# Reshaping a minibinder against a Fusobacterium histidine kinase domain-containing protein

The starting design is a 64-residue minibinder whose three helices lie against the helices and a strand of its target, a histidine kinase domain-containing protein from Fusobacterium. All structures and binding outcomes here are computed, and none comes from an assay.

Target, possibly one domain of the full protein: MNNFDEEINKIKIFIPSFLEGLSTVRAMIRVYLREHNISKLDEIQLLSVVDELTTNAVEHAYSDSQGEIEVVLNYYNNTIFLTVEDFGRGFDESLDSKEDGGFGLSIARKLVDVFEIEKKRKGTIIKVEKKIKEAV

Starting binder: SLTAEAEEVVQRVREVAGADRAPKVAKIFQLYLDYVAASKLPAEYRRNAERVGRFAQIVLDRLQ

This is the structural model for those sequences.
Amino acid sequence: MNNFDEEINKIKIFIPSFLEGLSTVRAMIRVYLREHNISKLDEIQLLSVVDELTTNAVEHAYSDSQGEIEVVLNYYNNTIFLTVEDFGRGFDESLDSKEDGGFGLSIARKLVDVFEIEKKRKGTIIKVEKKIKEAV
Amino acid sequence: SLTAEAEEVVQRVREVAGADRAPKVAKIFQLYLDYVAASKLPAEYRRNAERVGRFAQIVLDRLQ
């Protein structure tokens, strides 16, 4: 068990629920990914996952409420761990299950190795894991 | 470079967030810096968080 690996690369970003802030989150995560020499393909795919999850979280909190979104990113054992948590309305699985009305989660499901949704009394946590290769 | 990336973010904030939302965007970076500053981990274990923090600091300096 190696607690240092789980802590050494962990970052946490707090976002107000508004769309204009998402580009700043993306920029911070891009800086993070480049420090780890991740391939350009993995970077593009991971940023697409980030965009999809954060947009989804903003859209969950968009209707008449303001809230914060917490993004946790970690990297160890050649795996990126990404968690996006909101504290607004709970996740509506019926909306997600409709491919034609998809809320952007279909890309994340295709690009990651683990995809989990956890409902809370107030809000939703989406957890993803993606195994990556370091840039050659 | 971190400076070039920070300048792009600053330009985007000024163009799209407007006066009403610029403080909210700046707060994202401030909260991150507070998170880094609160870390109790030894310095060698905070290197990655501090590099992202340096980026955030450059953005905040430019948003004034």

Binder F29, Y32, V52 and F55 gather around target M28, while binder I28 rests on target I15, P16, F18 and G21. Binder Y35 reaches the strand at target I11 and K12. Salt bridges join binder E5 to target R30 and R34, binder R21 to target E20, and binder R51 to target E35.

Each round makes replacements in the baseline, the best binder so far, and is judged against it.

## Round 1: Y35D

With Y35D in helix 2, predicted affinity falls sharply. The tyrosine lies against target I11 and K12 and hydrogen bonds to the K10 backbone, whereas the variant has no reliable placement. Short, charged aspartate probably cannot cover the same surface. Y35 stays.

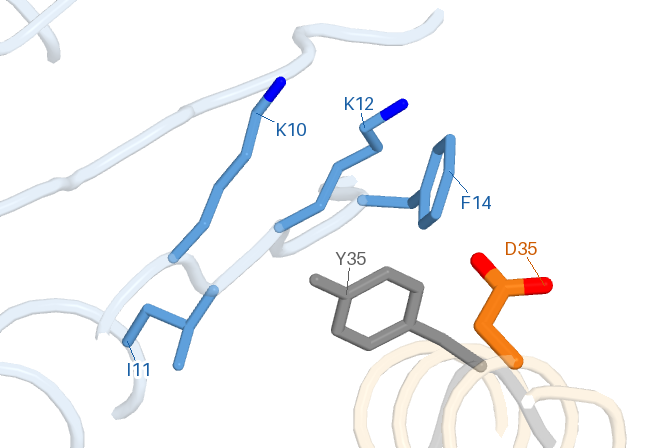
Y35D overlaid on the earlier pose near target K10, I11, K12 and F14, with the old side chain gray, the new one orange and target residues blue. Each close-up shows one of several predicted models, with close polar atoms joined by dashes; the text goes by what most predictions agree on, which may be fewer bonds.

## Round 2: E5Y, N48K, R51H and V52W

Together, E5Y, N48K, R51H and V52W are predicted to destabilize the complex greatly. No dependable binding mode emerges. The set removes two salt-bridging side chains and puts a large ring where valine meets target M28 and Y32. Either change could be costly, but their effects cannot be separated, and the baseline stands.

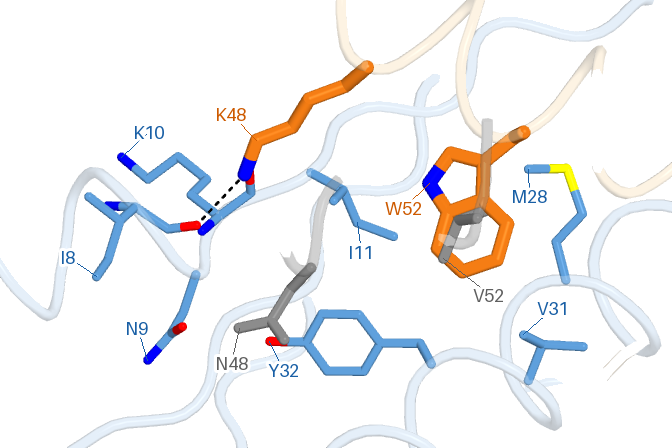
V52W and N48K near target N9, M28, V31 and Y32.

## Round 3: F55L

F55L, in helix 3, brings a large decrease in predicted affinity. Phenylalanine covers target A27, M28 and V31, and without it the binder's position becomes uncertain. Leucine is also hydrophobic, so this patch seems to select for shape as well. F55 is retained.

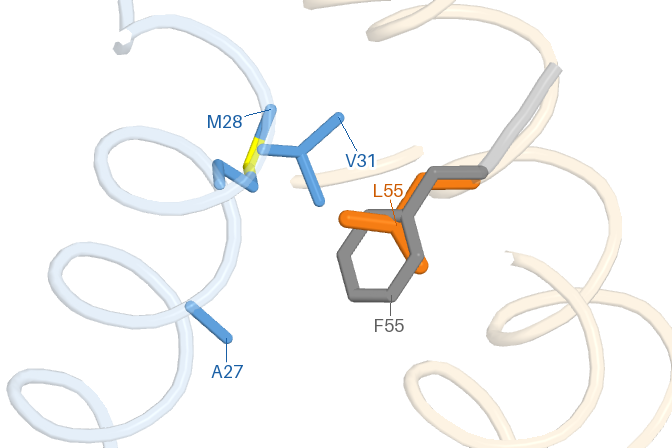
F55L overlaid on the earlier pose beside target A27, M28 and V31.

## Round 4: L31N

After L31N in helix 2, predicted affinity rises. Leucine only grazes target F14, and asparagine makes no lasting contact, so the contacts do not explain the gain. A polar residue may suit this marginal site better. L31N enters the baseline.

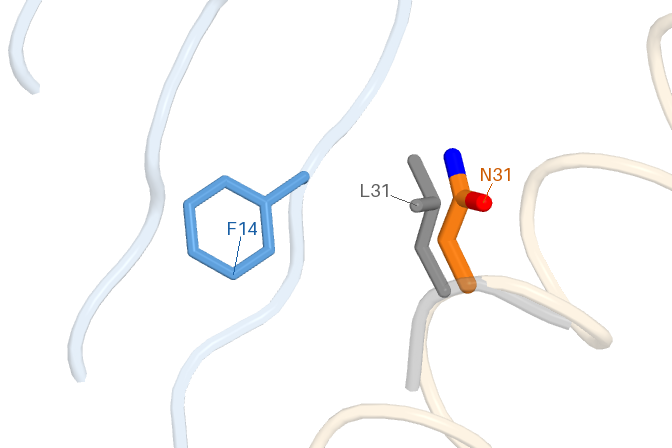
L31N beside target F14.

## Round 5: R51Q

R51Q, in helix 3, leaves predicted affinity about the same. Glutamine still rests against target E35 but cannot form the salt bridge, which suggests that this charge pair adds little. The baseline keeps R51.

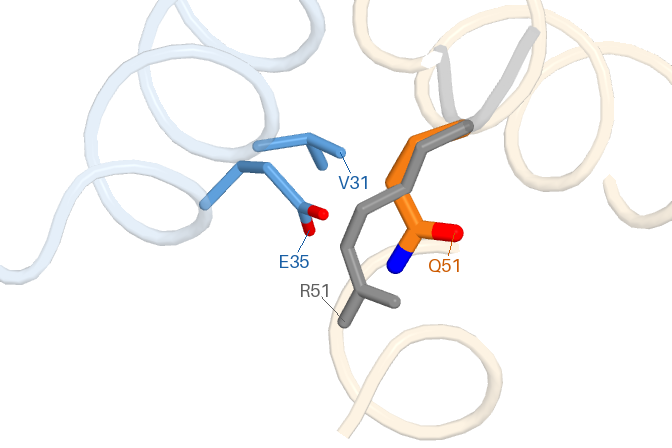
R51Q near target V31 and E35.

## Round 6: V52F

With V52F in helix 3, predicted affinity falls steeply. Valine fits against target M28 and Y32, but the variant cannot be placed with confidence. Crowding is a likely cause, and would also fit the result of the set containing V52W. Valine stays.

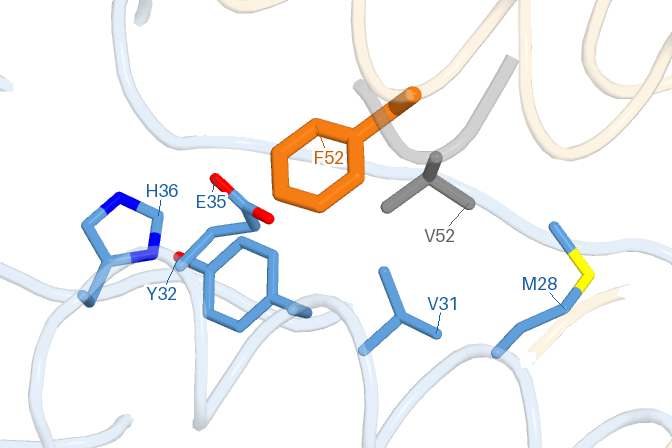
V52F among target M28, V31, Y32, E35 and H36.

## Round 7: E5V, Y32V, L41N and F55S

The combination of E5V, Y32V, L41N and F55S is predicted to destabilize the complex severely. It removes two rings from target M28, along with the charge that pairs with target R30 and R34, and leaves no convincing pose. Round 3 makes F55S a suspect, though any of the four may contribute. None is kept.

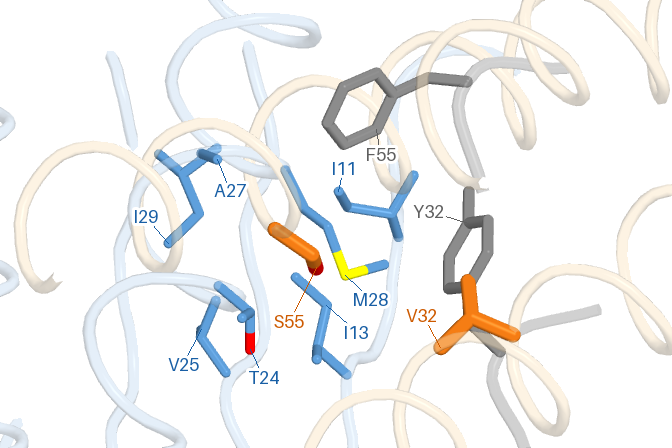
Y32V and F55S overlaid on the earlier pose near target I11, I13, A27 and M28.

## Round 8: N48S

N48S, in helix 3, increases predicted affinity. In the current baseline, asparagine hydrogen bonds to target Y32 and H36. Serine bonds to target N9 and H36 instead, and binder Y45 gains a backbone-to-backbone hydrogen bond with target N9. The shorter side chain may let the neighboring binder loop settle closer. S48 is carried forward.

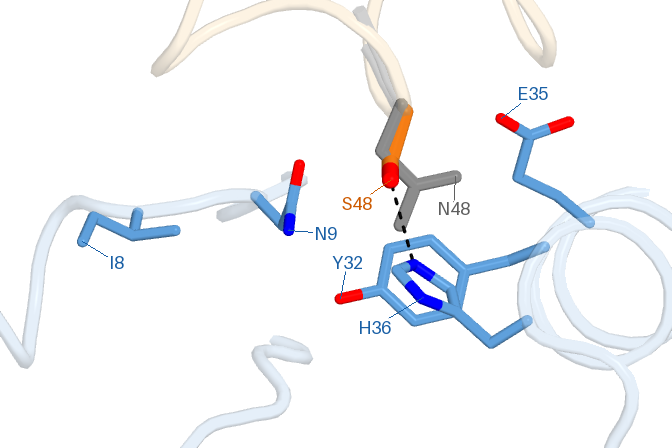
N48S near target N9, Y32, E35 and H36.

## Round 9: V16K, I28F, Y32W and F55E

When V16K, I28F, Y32W and F55E are made together, predicted affinity decreases greatly. The variant has no trustworthy pose. Two packed side chains in helix 2 grow, and a charge replaces the ring covering nonpolar target A27, M28 and V31. Crowding and charge burial are both plausible causes. The baseline is unchanged.

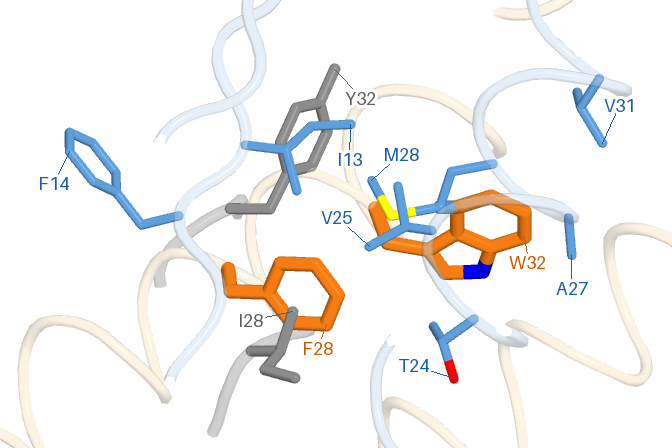
I28F and Y32W near target I13, F14, T24 and M28.

## Round 10: Y35W

With Y35W, predicted affinity holds roughly level. Tryptophan lies against target K10, I11 and K12 without tyrosine's hydrogen bonds to the backbone, and binder R21 loses contact with target F18. Set beside Y35D, this suggests that a broad aromatic face matters more here than the hydroxyl. The baseline retains tyrosine.

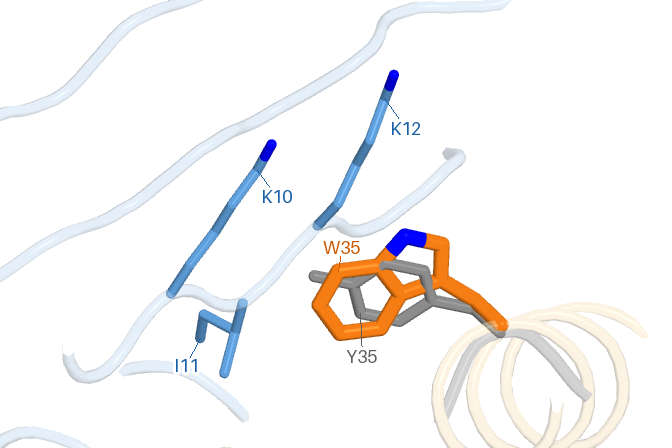
Y35W against target K10, I11 and K12.

## Round 11: I28L

I28L, in helix 2, is predicted to destabilize the complex. Leucine still touches target I15 and P16 but loses F18. Binder Y32 also loses target I11, and hydrogen bonds from binder Y35 to target K10 and from binder Y45 to target N9 disappear. Moving a single branch apparently alters how the binder sits, and I28 stays.

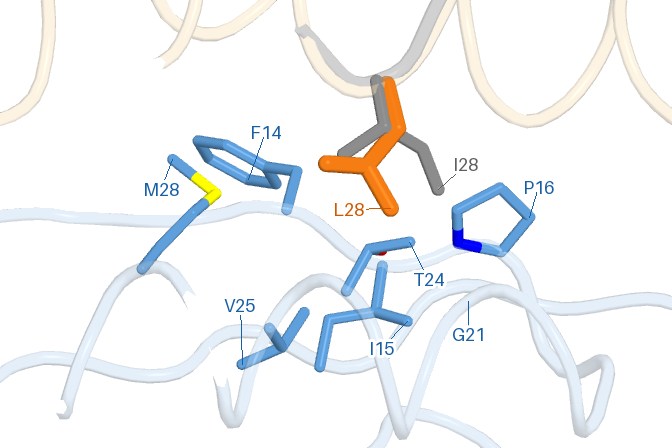
I28L near target I15, P16, G21 and T24.

## Round 12: Y45R

The loop replacement Y45R makes little difference to predicted affinity. Arginine keeps the contact with target I8 and the backbone bond to N9, but gives up F4 and E7. Binder R47 and S48 gain backbone hydrogen bonds to target N9, while binder Y35 loses its bond to target K12. These changes may cancel, and Y45R is not adopted.

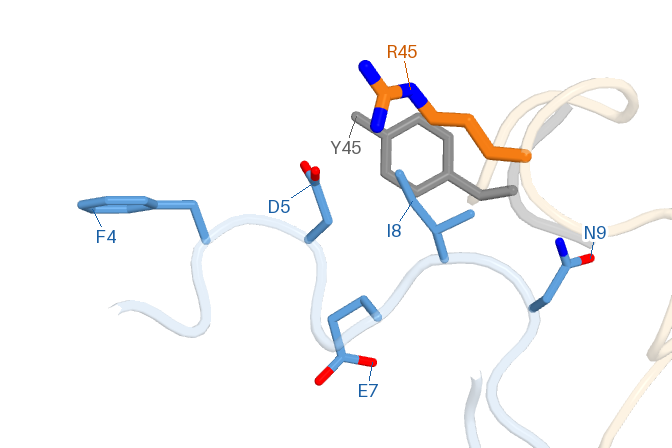
Y45R near target F4, E7, I8 and N9.

## Round 13: L2F, E5K, K24R and R51M

With L2F, E5K, K24R and R51M, predicted affinity falls. Binder F2 and R24 keep their respective target partners, V31 and F18. Binder M51 loses a salt bridge that seemed dispensable in round 5. E5K puts a positive charge beside target R30 and R34, making repulsion a likely cause, although it is not tested alone. The set is dropped.

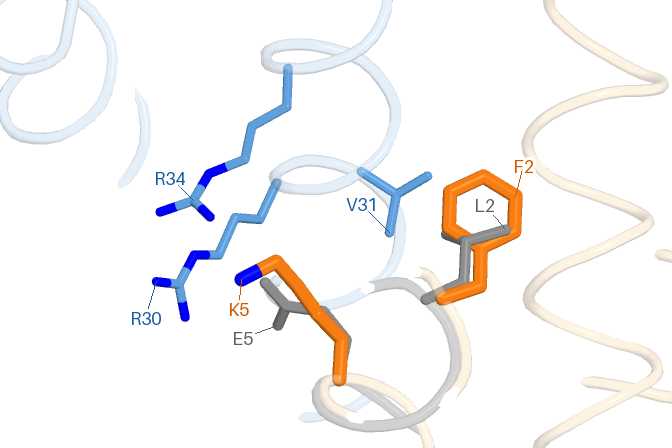
E5K and L2F beside target R30, V31 and R34.

## Round 14: R12E, Y35W, Y45E and A49P

Together, R12E, Y35W, Y45E and A49P are predicted to stabilize the complex. Binder E12 hydrogen bonds to target S23, and binder W35 extends to target F14. In helix 3, P49 nestles against target N9 and I11, where alanine made only glancing contact. Binder E45 touches only target F4.

The added packing may outweigh losses that include the bridge from binder E5 to target R30. Y35W alone was neutral, so the gain probably involves the other replacements. All four join the baseline.

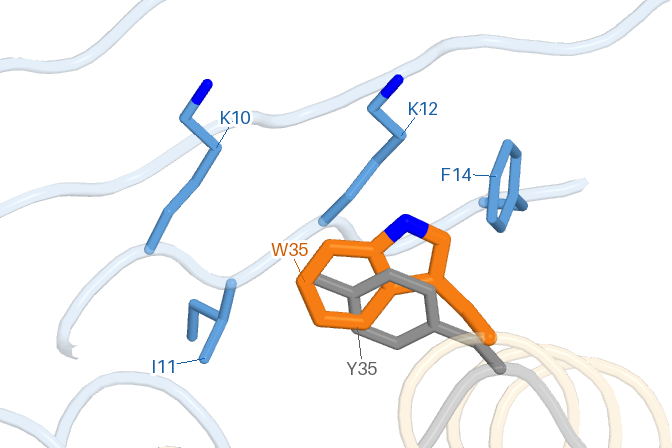
Y35W against target K10, I11, K12 and F14.

## Round 15: A4E, R21K, N31S and V59S

After A4E, R21K, N31S and V59S, predicted affinity increases. Binder K21, in a loop, preserves the salt bridge to target E20 and adds packing against F18 and E20. Binder S31 now rests on target F14, while binder positions 4 and 59 have no persistent contact before or after. No single replacement can be credited, and all are carried forward.

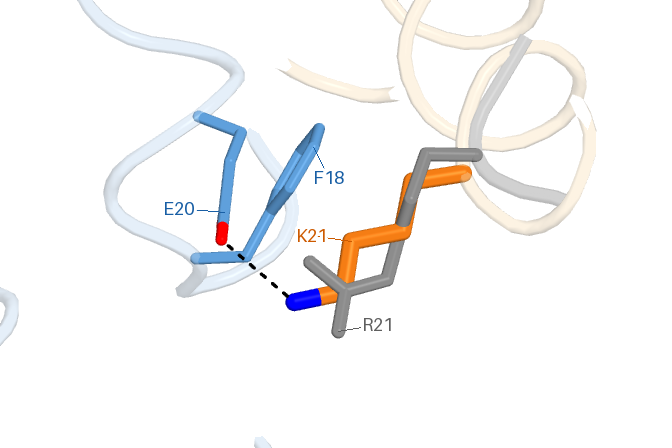
R21K beside target F18 and E20.

## Round 16: S31L

S31L restores the starting residue, and predicted affinity falls sharply. Serine sits against target F14, whereas the leucine variant has no reliable pose. The starting design accommodated leucine, so the size of the penalty seems to depend on context, perhaps because binder W35 now also occupies space beside target F14. S31 stays.

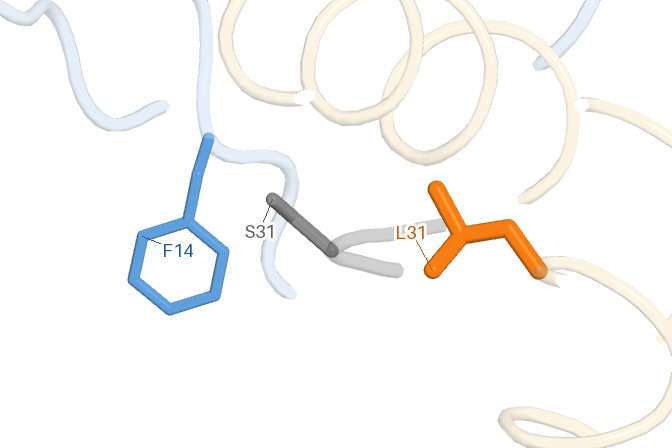
S31L overlaid on the earlier pose beside target F14.

## Round 17: K24Y, L41Y, E45F and R47N

K24Y, L41Y, E45F and R47N leave predicted affinity essentially unchanged. Binder Y24 adds contact with target P16, and binder Y41 with target F4 and I8, while the other two positions keep their partners. Extra aromatic contact at these edges appears to bring no net benefit. The baseline stands.

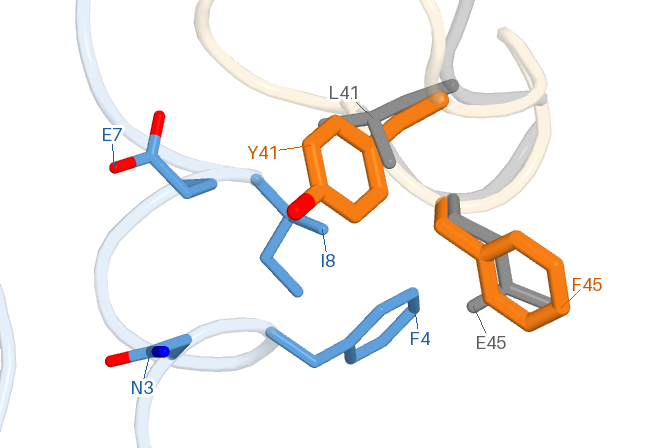
L41Y and E45F near target N3, F4, E7 and I8.

## Round 18: K21N, L41N, R46W and F55W

With K21N, L41N, R46W and F55W, predicted affinity decreases steeply. Binder N21 cannot form the salt bridge to target E20, binder N41 leaves target E7, and position 46 trades target I8 for F4. Binder W55 still covers target A27, M28 and V31, yet helix 1 loses contacts with target E20, V31 and R34. The larger ring may displace that helix, but the loop replacements could also be responsible. None is kept.

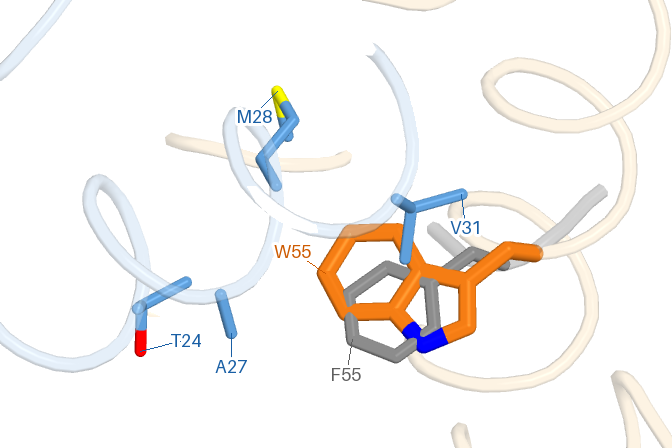
F55W against target T24, A27, M28 and V31.

## The resulting design

The best design is the baseline from round 15, with a predicted affinity far above that of the start. It carries A4E, R12E, R21K, L31S, Y35W, Y45E, N48S, A49P and V59S.

Final binder: SLTEEAEEVVQEVREVAGADKAPKVAKIFQSYLDWVAASKLPAEERRSPERVGRFAQISLDRLQ

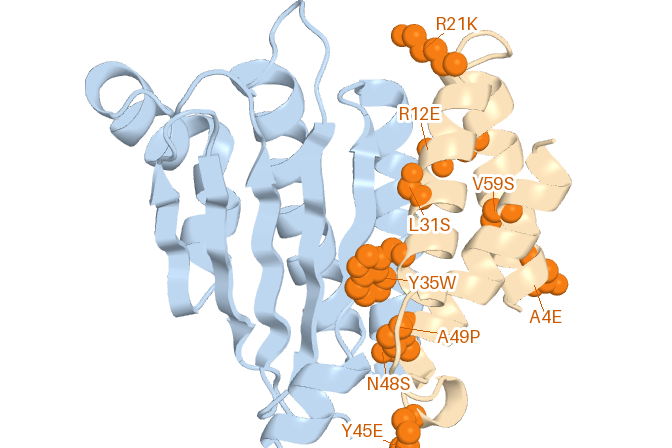
The final complex, with the target pale blue, the binder pale orange and side chains that differ from the start as orange spheres.

## What this target wants from a binder

The predictions favor a closely fitted hydrophobic center, with binder F29, Y32, V52 and F55 around target M28 and binder I28 against target I15, P16 and F18. Single replacements support isoleucine at binder position 28, compact valine at 52 and phenylalanine at 55. The case for binder F29 and Y32 rests mainly on their contacts.

Around that center, the predictions favor an aromatic ring at binder position 35, serine at 48 and a small polar residue at 31. Binder P49 and K21 belong to favorable combinations, without separate evidence for either. An acidic residue facing target R34 and a basic one facing target E20 also appear useful, whereas binder positions 45 and 51 tolerate some change.

The computed results argue against extra bulk at binder position 52, leucine at 28, 31 or 55, aspartate at 35 and, less certainly, a positive charge at 5.